Side-chain chemistry of a minibinder against 7,8-dihydroneopterin aldolase

The site considered here on bacterial 7,8-dihydroneopterin aldolase, an enzyme of folate synthesis, posed a problem of mixed chemistry. Its strands displayed aromatic and aliphatic side chains, the neighboring helices carried charges of both signs, and a glycine-containing loop exposed polar backbone. A binder covering such a surface must displace water from all of these groups, which is favorable for some and costly for others.

The target sequence was: MDRIVLKDMAFFARHGVLAEERERGGVFFVDVELECDLHPAGHSDDLADTVDYREVYRRVEAVLTGPPKQLLEALAEDVAHSLLRLAGVEAVRVEVRKPHADVGGPVAYAAVQVERRRTARVGPSAV

The starting design, a 64-residue minibinder, was: SVAQIKRFIARNEKVLAYIERKVAKLEANLGTEHNRRRLKLYRKLRRQTRKVLRDLRAKLARAQ

All structures and outcomes below were computed, and none was confirmed by experiment.

In the starting model, Arg7, Phe8 and Arg11 on the binder's first helix faced the target loop running from Pro99 to Ala108. Further along that helix, Val15 lay against target Val27 and Pro99, and Tyr18 against target Phe29. On the second helix, Leu45, Gln48 and Val52 gathered around target Phe12, while Leu56 and Lys59 reached target Arg24 and Glu20. Each mutant was compared with the working design, meaning the best binder found up to that point.

The first mutant combined Arg7Glu with Tyr18Asn and ranked far lower than the starting design. Binder Arg7 had formed a salt bridge with target Asp102, and binder Tyr18 had covered target Phe29. The mutant could not be placed reliably, so its contacts were unknown. Setting one carboxylate beside another and removing an aromatic ring were both plausible costs, but they could not be separated.

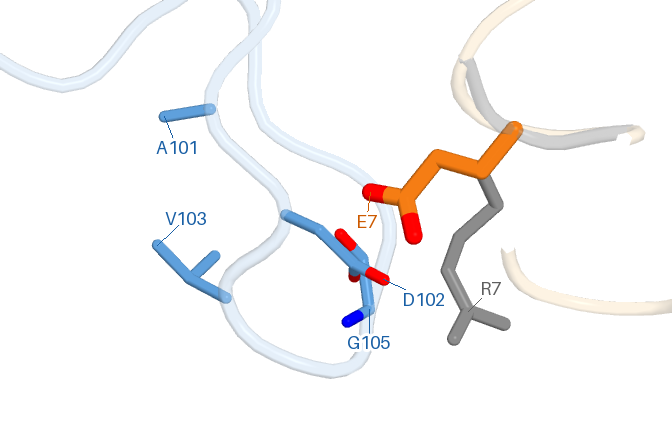
Arg7Glu is overlaid on the earlier pose near target Ala101, Asp102 and Gly105, with the old side chain in gray, the new one in orange and target residues in blue. In every panel, a dashed line is a polar contact in that particular model; the text goes by what most predictions agree on, which may be fewer bonds.

With Phe8Gln, the modelled interface improved. The phenyl ring had rested against target Asp102, whereas the glutamine hydrogen-bonded to the backbone of target His100. A bulky nonpolar ring was probably a poor neighbor for a carboxylate that favors hydration. This mutant became the working design.

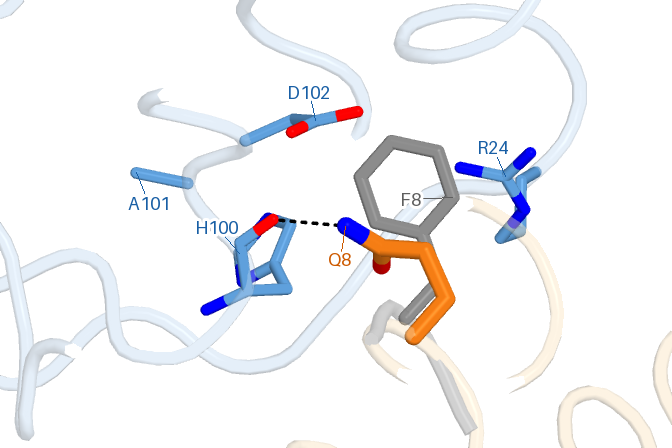
Phe8Gln is shown with target Arg24, His100, Ala101 and Asp102.

The pair Arg11Leu and Tyr18Arg was predicted to weaken binding greatly. In the working design, Arg11 lay against target Pro99 and His100 and hydrogen-bonded to the backbone of target Ala101 and Gly105. A leucine side chain could not supply those bonds, and the other change removed the ring facing target Phe29. With no dependable model of the complex, neither change could be singled out.

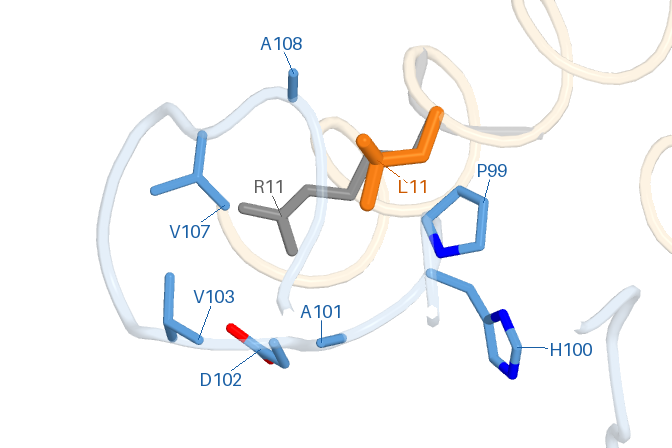
Arg11Leu is superimposed on the earlier pose beside target Pro99, His100, Ala101 and Val107.

Tyr18Lys, made alone, also ranked far lower. The contact between the tyrosine and target Phe29 gave way to a complex with no well-defined arrangement. Here the loss belonged to position 18, suggesting that a flexible chain ending in a compact charge was a poor substitute for a flat surface against the target's ring.

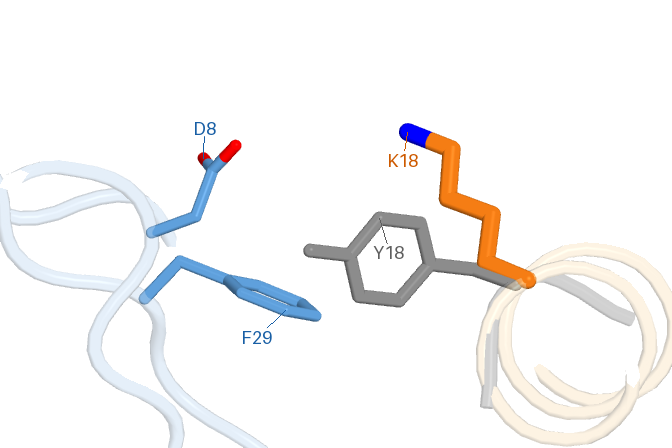
Tyr18Lys is laid onto the earlier pose next to target Asp8 and Phe29.

When Arg11Ala was combined with Lys14Arg, the modelled interface improved greatly. Binder Ala11 gave up the arginine's backbone hydrogen bonds and only grazed target Pro99 and His100. Binder Lys14 had lacked a consistent partner, and its replacement just reached target Ala108. Elsewhere on the first helix, Gln4 gained a hydrogen bond to target Asp102, and Arg7 settled against target Gly105. Removing a long side chain may have let the helix sit better along the loop, although neither change was tested alone. Both were carried forward.

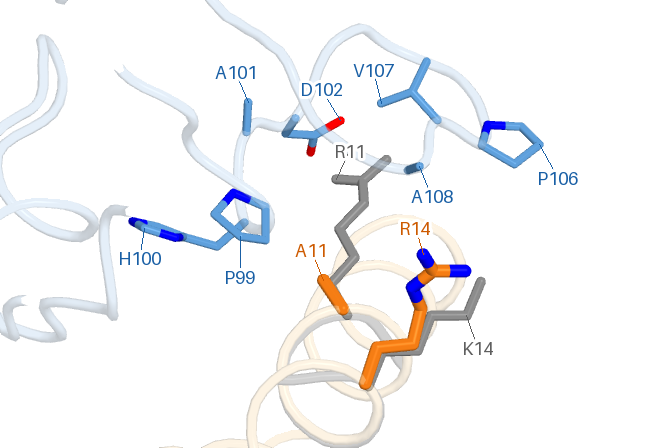
Arg11Ala and Lys14Arg are shown along the target loop, including Pro99, His100, Val107 and Ala108.

A mutant bearing Arg14Asp and Leu45Met ranked far below this new working design. Binder Arg14 had lightly contacted target Ala108, and binder Leu45 had covered the target strand at Ala10, Phe11 and Phe12. No trustworthy placement emerged for the mutant. An acid near the loop's carbonyls or a more flexible side chain over the strand might have been responsible.

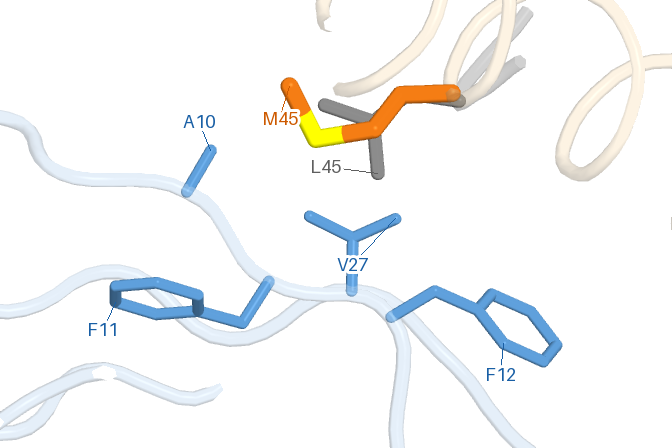
Leu45Met is shown with target Ala10, Phe11, Phe12 and Val27.

Leu41Lys, on the second helix, was predicted to strengthen binding. The leucine had made only marginal contact with target Tyr57, while the lysine formed a salt bridge with target Glu61. An underused hydrophobic group had apparently been exchanged for one with the reach and charge to engage the target helix. The change joined the working design.

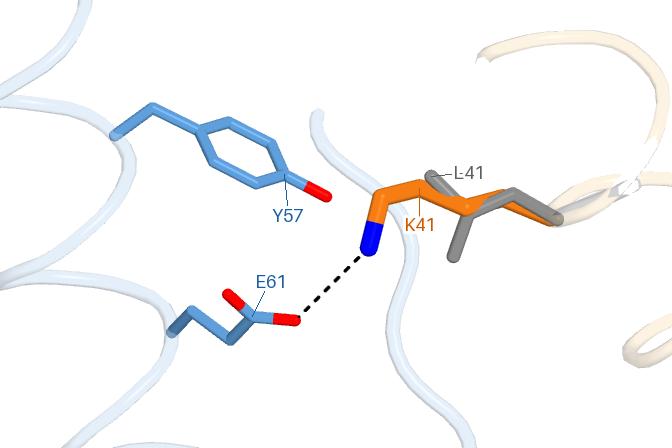
Leu41Lys is shown beside target Tyr57 and Glu61.

With the reversion Gln8Phe, the modelled interface deteriorated. The hydrogen bond to the backbone of target His100 disappeared, and the ring lay against target Arg24 and Asp102. This agreed with the earlier inference that phenylalanine suited these charged surroundings poorly.

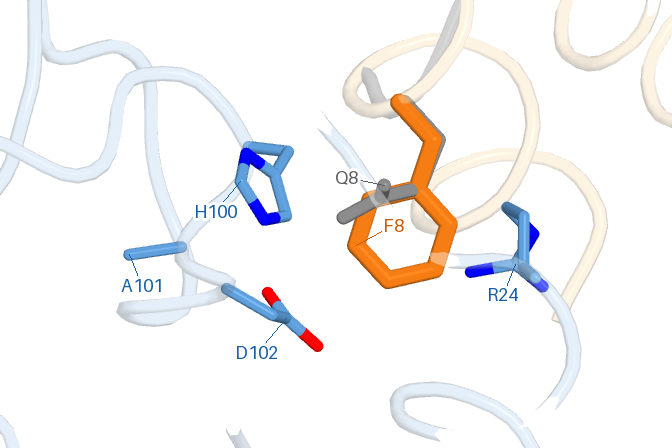
Gln8Phe is drawn among target Arg24, His100 and Asp102.

Gln8Leu left the ranking about the same. Leucine replaced the backbone hydrogen bond with packing against target His100, so that bond appeared dispensable. Glutamine's advantage over phenylalanine may therefore have owed more to size and shape than to polarity. Gln8 was retained.

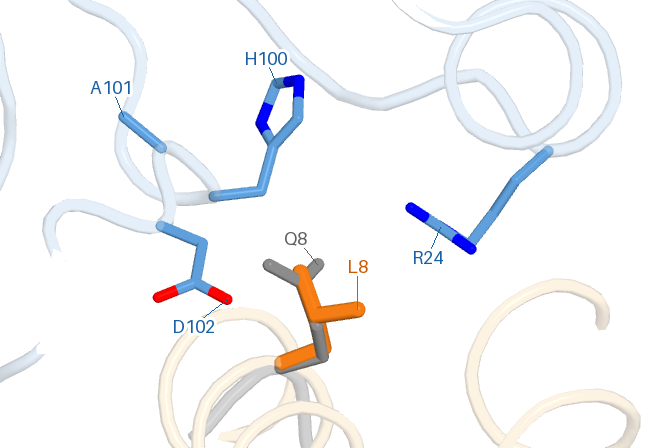
Gln8Leu is shown near target His100, Ala101 and Asp102.

Leu45Ile made little difference to predicted binding and was not adopted. Where leucine had spanned target Ala10, Phe11 and Phe12, isoleucine rested only on Ala10, while binder Gln8 gained packing against target His100. The strand seemed to tolerate an aliphatic residue of equal size but different branching.

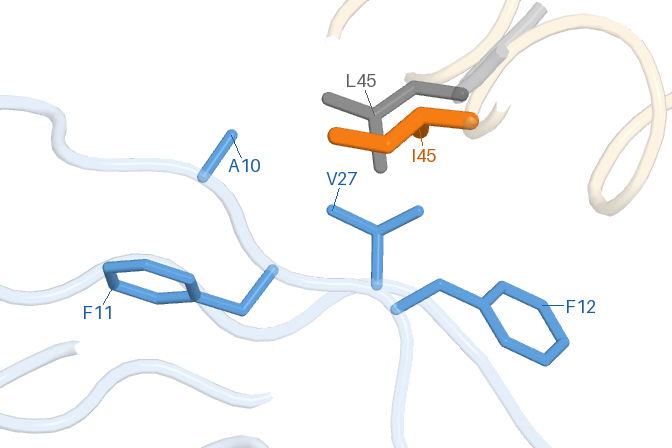
Leu45Ile is drawn against target Ala10, Phe11, Phe12 and Val27.

Arg14Ile together with Leu45Tyr caused the modelled interface to deteriorate sharply. In the working design, Arg14 by now hydrogen-bonded to the backbone of target Val107, and isoleucine found no lasting contact in its place. The tyrosine still covered target Ala10, Phe11 and Phe12. The lost bond was the more visible cost, but a larger, more polar residue on the strand could also have contributed.

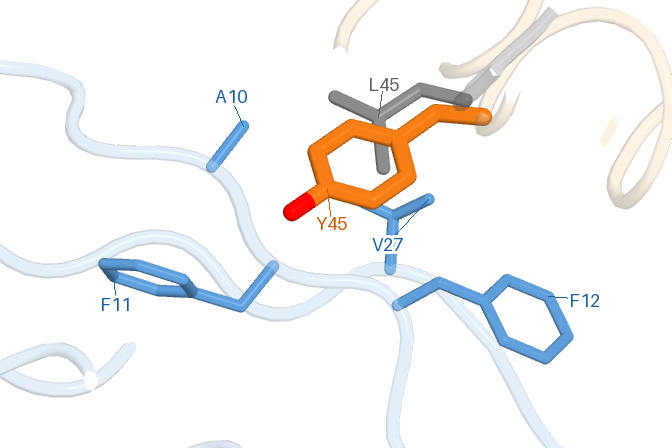
Leu45Tyr is shown facing target Ala10, Phe11, Phe12 and Val27.

The mutant with Arg7Gln and Arg14Glu ranked lower. Binder Arg7 had paired with target Asp102 and lain along target Gly104 and Gly105, whereas glutamine merely brushed target Gly105 and Pro106. Binder Glu14 lost the bond to target Val107, and added packing of binder Gln8 on target His100 did not compensate. The result was consistent with an acidic, carbonyl-rich loop preferring long hydrogen-bond donors, though the share of each change was unresolved.

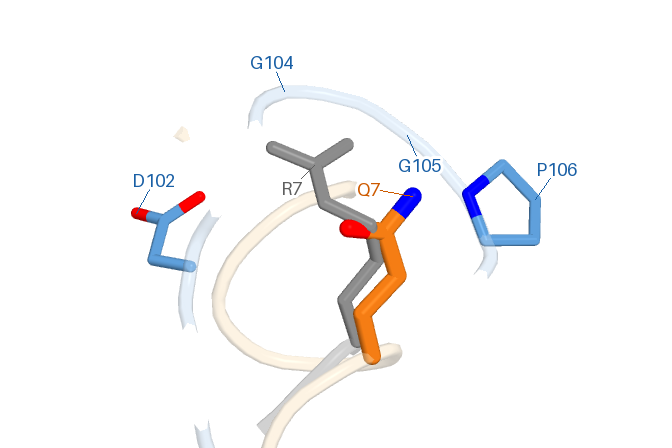
Arg7Gln is shown with target Asp102, Gly104, Gly105 and Pro106.

After Gln48Leu, the modelled interface was essentially as good as before. Both side chains lay against target Phe12, which suggested that this second-helix position supplied contact surface and had no particular need for an amide. The working design kept its glutamine.

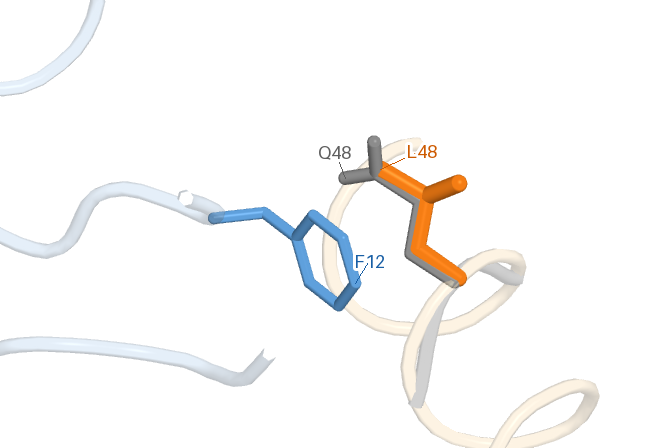
Gln48Leu is shown next to target Phe12.

Gln4Ala likewise ranked level with the working design and was not kept. The glutamine had packed against target Asp102 and hydrogen-bonded to it, while alanine scarcely reached it. Such a bond near the end of a helix may be worth little, because water can satisfy both partners.

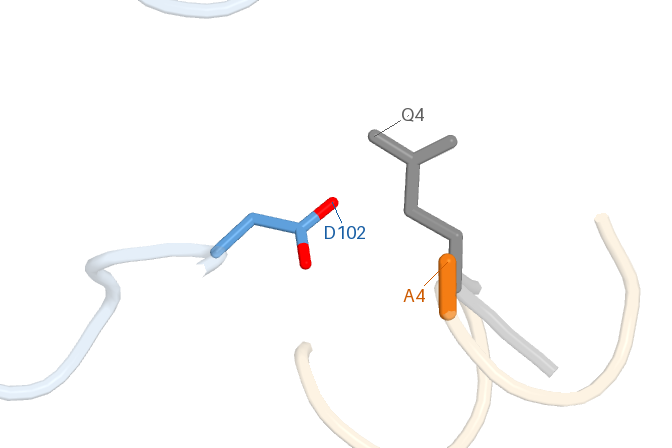
Gln4Ala is drawn beside target Asp102.

Combining Gln8Ser with Tyr18Arg was predicted to weaken binding. The short serine lost hold of target His100, and binder Gln4 lost its hydrogen bond to target Asp102. Binder Arg18 stayed against target Phe29 and formed a salt bridge with target Asp8, but also approached the positive charge of target Arg97. Its flat guanidinium group may have imitated tyrosine better than lysine had, yet the new salt bridge did not bring a net gain for the pair.

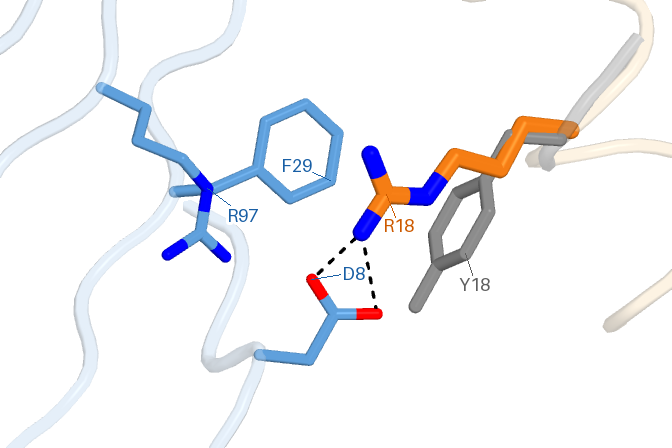
Tyr18Arg is shown among target Asp8, Phe29 and Arg97.

Val15Leu ranked far lower. The valine had fitted against target Val27 and Pro99, where strand met loop, while leucine contacted target Val27 and Phe29. Binder Tyr18 and Lys41 gained hydrogen bonds to target Asp8 and Tyr57, respectively, and binder Leu45 reached target Val27, but binder Gln4 lost its bond to target Asp102. These scattered adjustments suggested that the larger side chain had shifted the binder away from the loop, at a cost the new contacts could not repay.

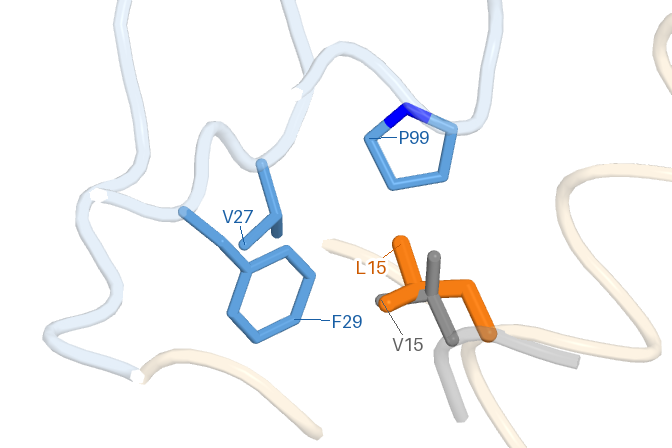
Val15Leu is shown with target Val27, Phe29 and Pro99.

Gln4Lys with Arg7Tyr left predicted binding about unchanged. Binder Lys4 replaced a hydrogen bond to target Asp102 with salt bridges to target Glu20 and Asp102. Binder Tyr7 gave up the arginine's salt bridge, instead hydrogen-bonding to the backbone of target Ala101 and Val107 and resting on target Pro106. Binder Gln8 also came against target Arg24. The loop could apparently be engaged equally well in another way, and the working design stayed as it was.

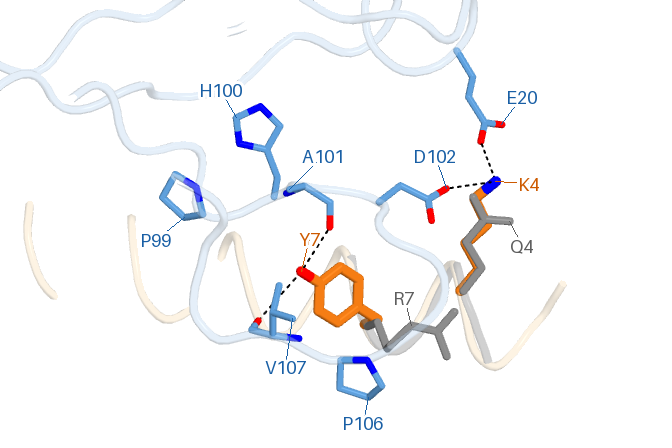
Arg7Tyr and Gln4Lys are drawn with target Glu20, Ala101, Asp102, Pro106 and Val107.

With Gln4His, the modelled interface neither improved nor deteriorated appreciably. Histidine reproduced the glutamine's hydrogen bond and packing with target Asp102, in keeping with a permissive position. The change was not carried forward.

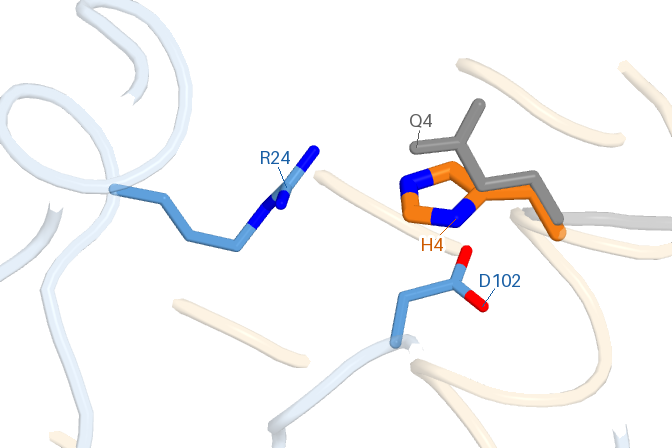
Gln4His is shown near target Arg24 and Asp102.

Arg14Tyr paired with Val52Gln was predicted to weaken binding severely. The tyrosine lost the arginine's bond to target Val107 and found no regular partner. Binder Gln52 kept the valine's contacts with target Phe12 and Arg24 and added hydrogen bonds to the backbone of target Arg24 and Gly25. Releasing the loop, burying an amide beside an aromatic ring, or both could have outweighed those bonds.

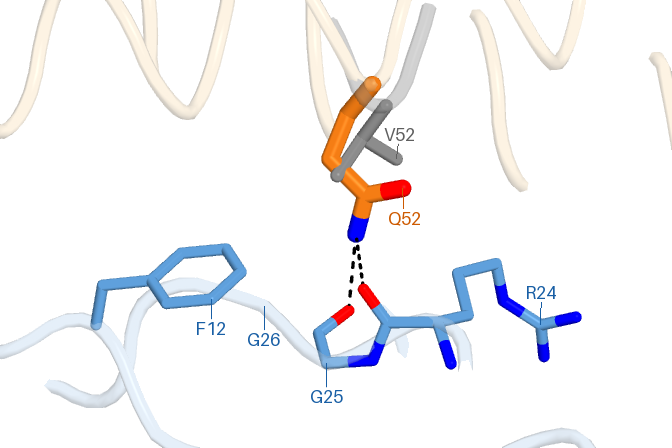
Val52Gln is shown with target Phe12, Arg24, Gly25 and Gly26.

The best design overall carried Phe8Gln, Arg11Ala, Lys14Arg and Leu41Lys. It ranked far higher than the starting design, and its interface was predicted with confidence.

Its sequence was: SVAQIKRQIAANERVLAYIERKVAKLEANLGTEHNRRRLKKYRKLRRQTRKVLRDLRAKLARAQ

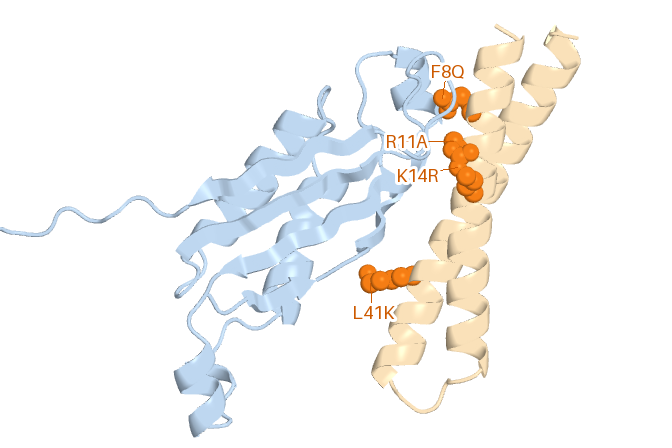
The final complex is shown with the target in pale blue, the binder in pale orange and the side chains changed from the start as orange spheres.

Taken together, the predictions favored a closely fitted, largely nonpolar center over the target's strands. The clearest preferences, each exposed by a single change, were for compact Val15 against target Val27 and Pro99 and for aromatic Tyr18 against target Phe29. On the second helix, leucine or isoleucine served at position 45 and glutamine or leucine at position 48. Binder Val52, Leu56 and Lys59 completed that face, but their individual importance was not tested.

Around this center, the predictions favored Lys41 opposite target Glu61 and, along the target loop, a small Ala11 together with Arg14. Every mutant that replaced Arg14 ranked lower, although each carried another change. Binder position 7 did best with a long hydrogen-bond donor, either arginine or, alongside Lys4, tyrosine. Position 8 accepted glutamine or leucine, and position 4 tolerated every residue tried. The models disfavored phenylalanine at 8, the extra bulk of leucine at 15 and loss of the ring at 18, as well as, on the evidence of paired changes only, acidic residues at 7 and 14 facing the loop.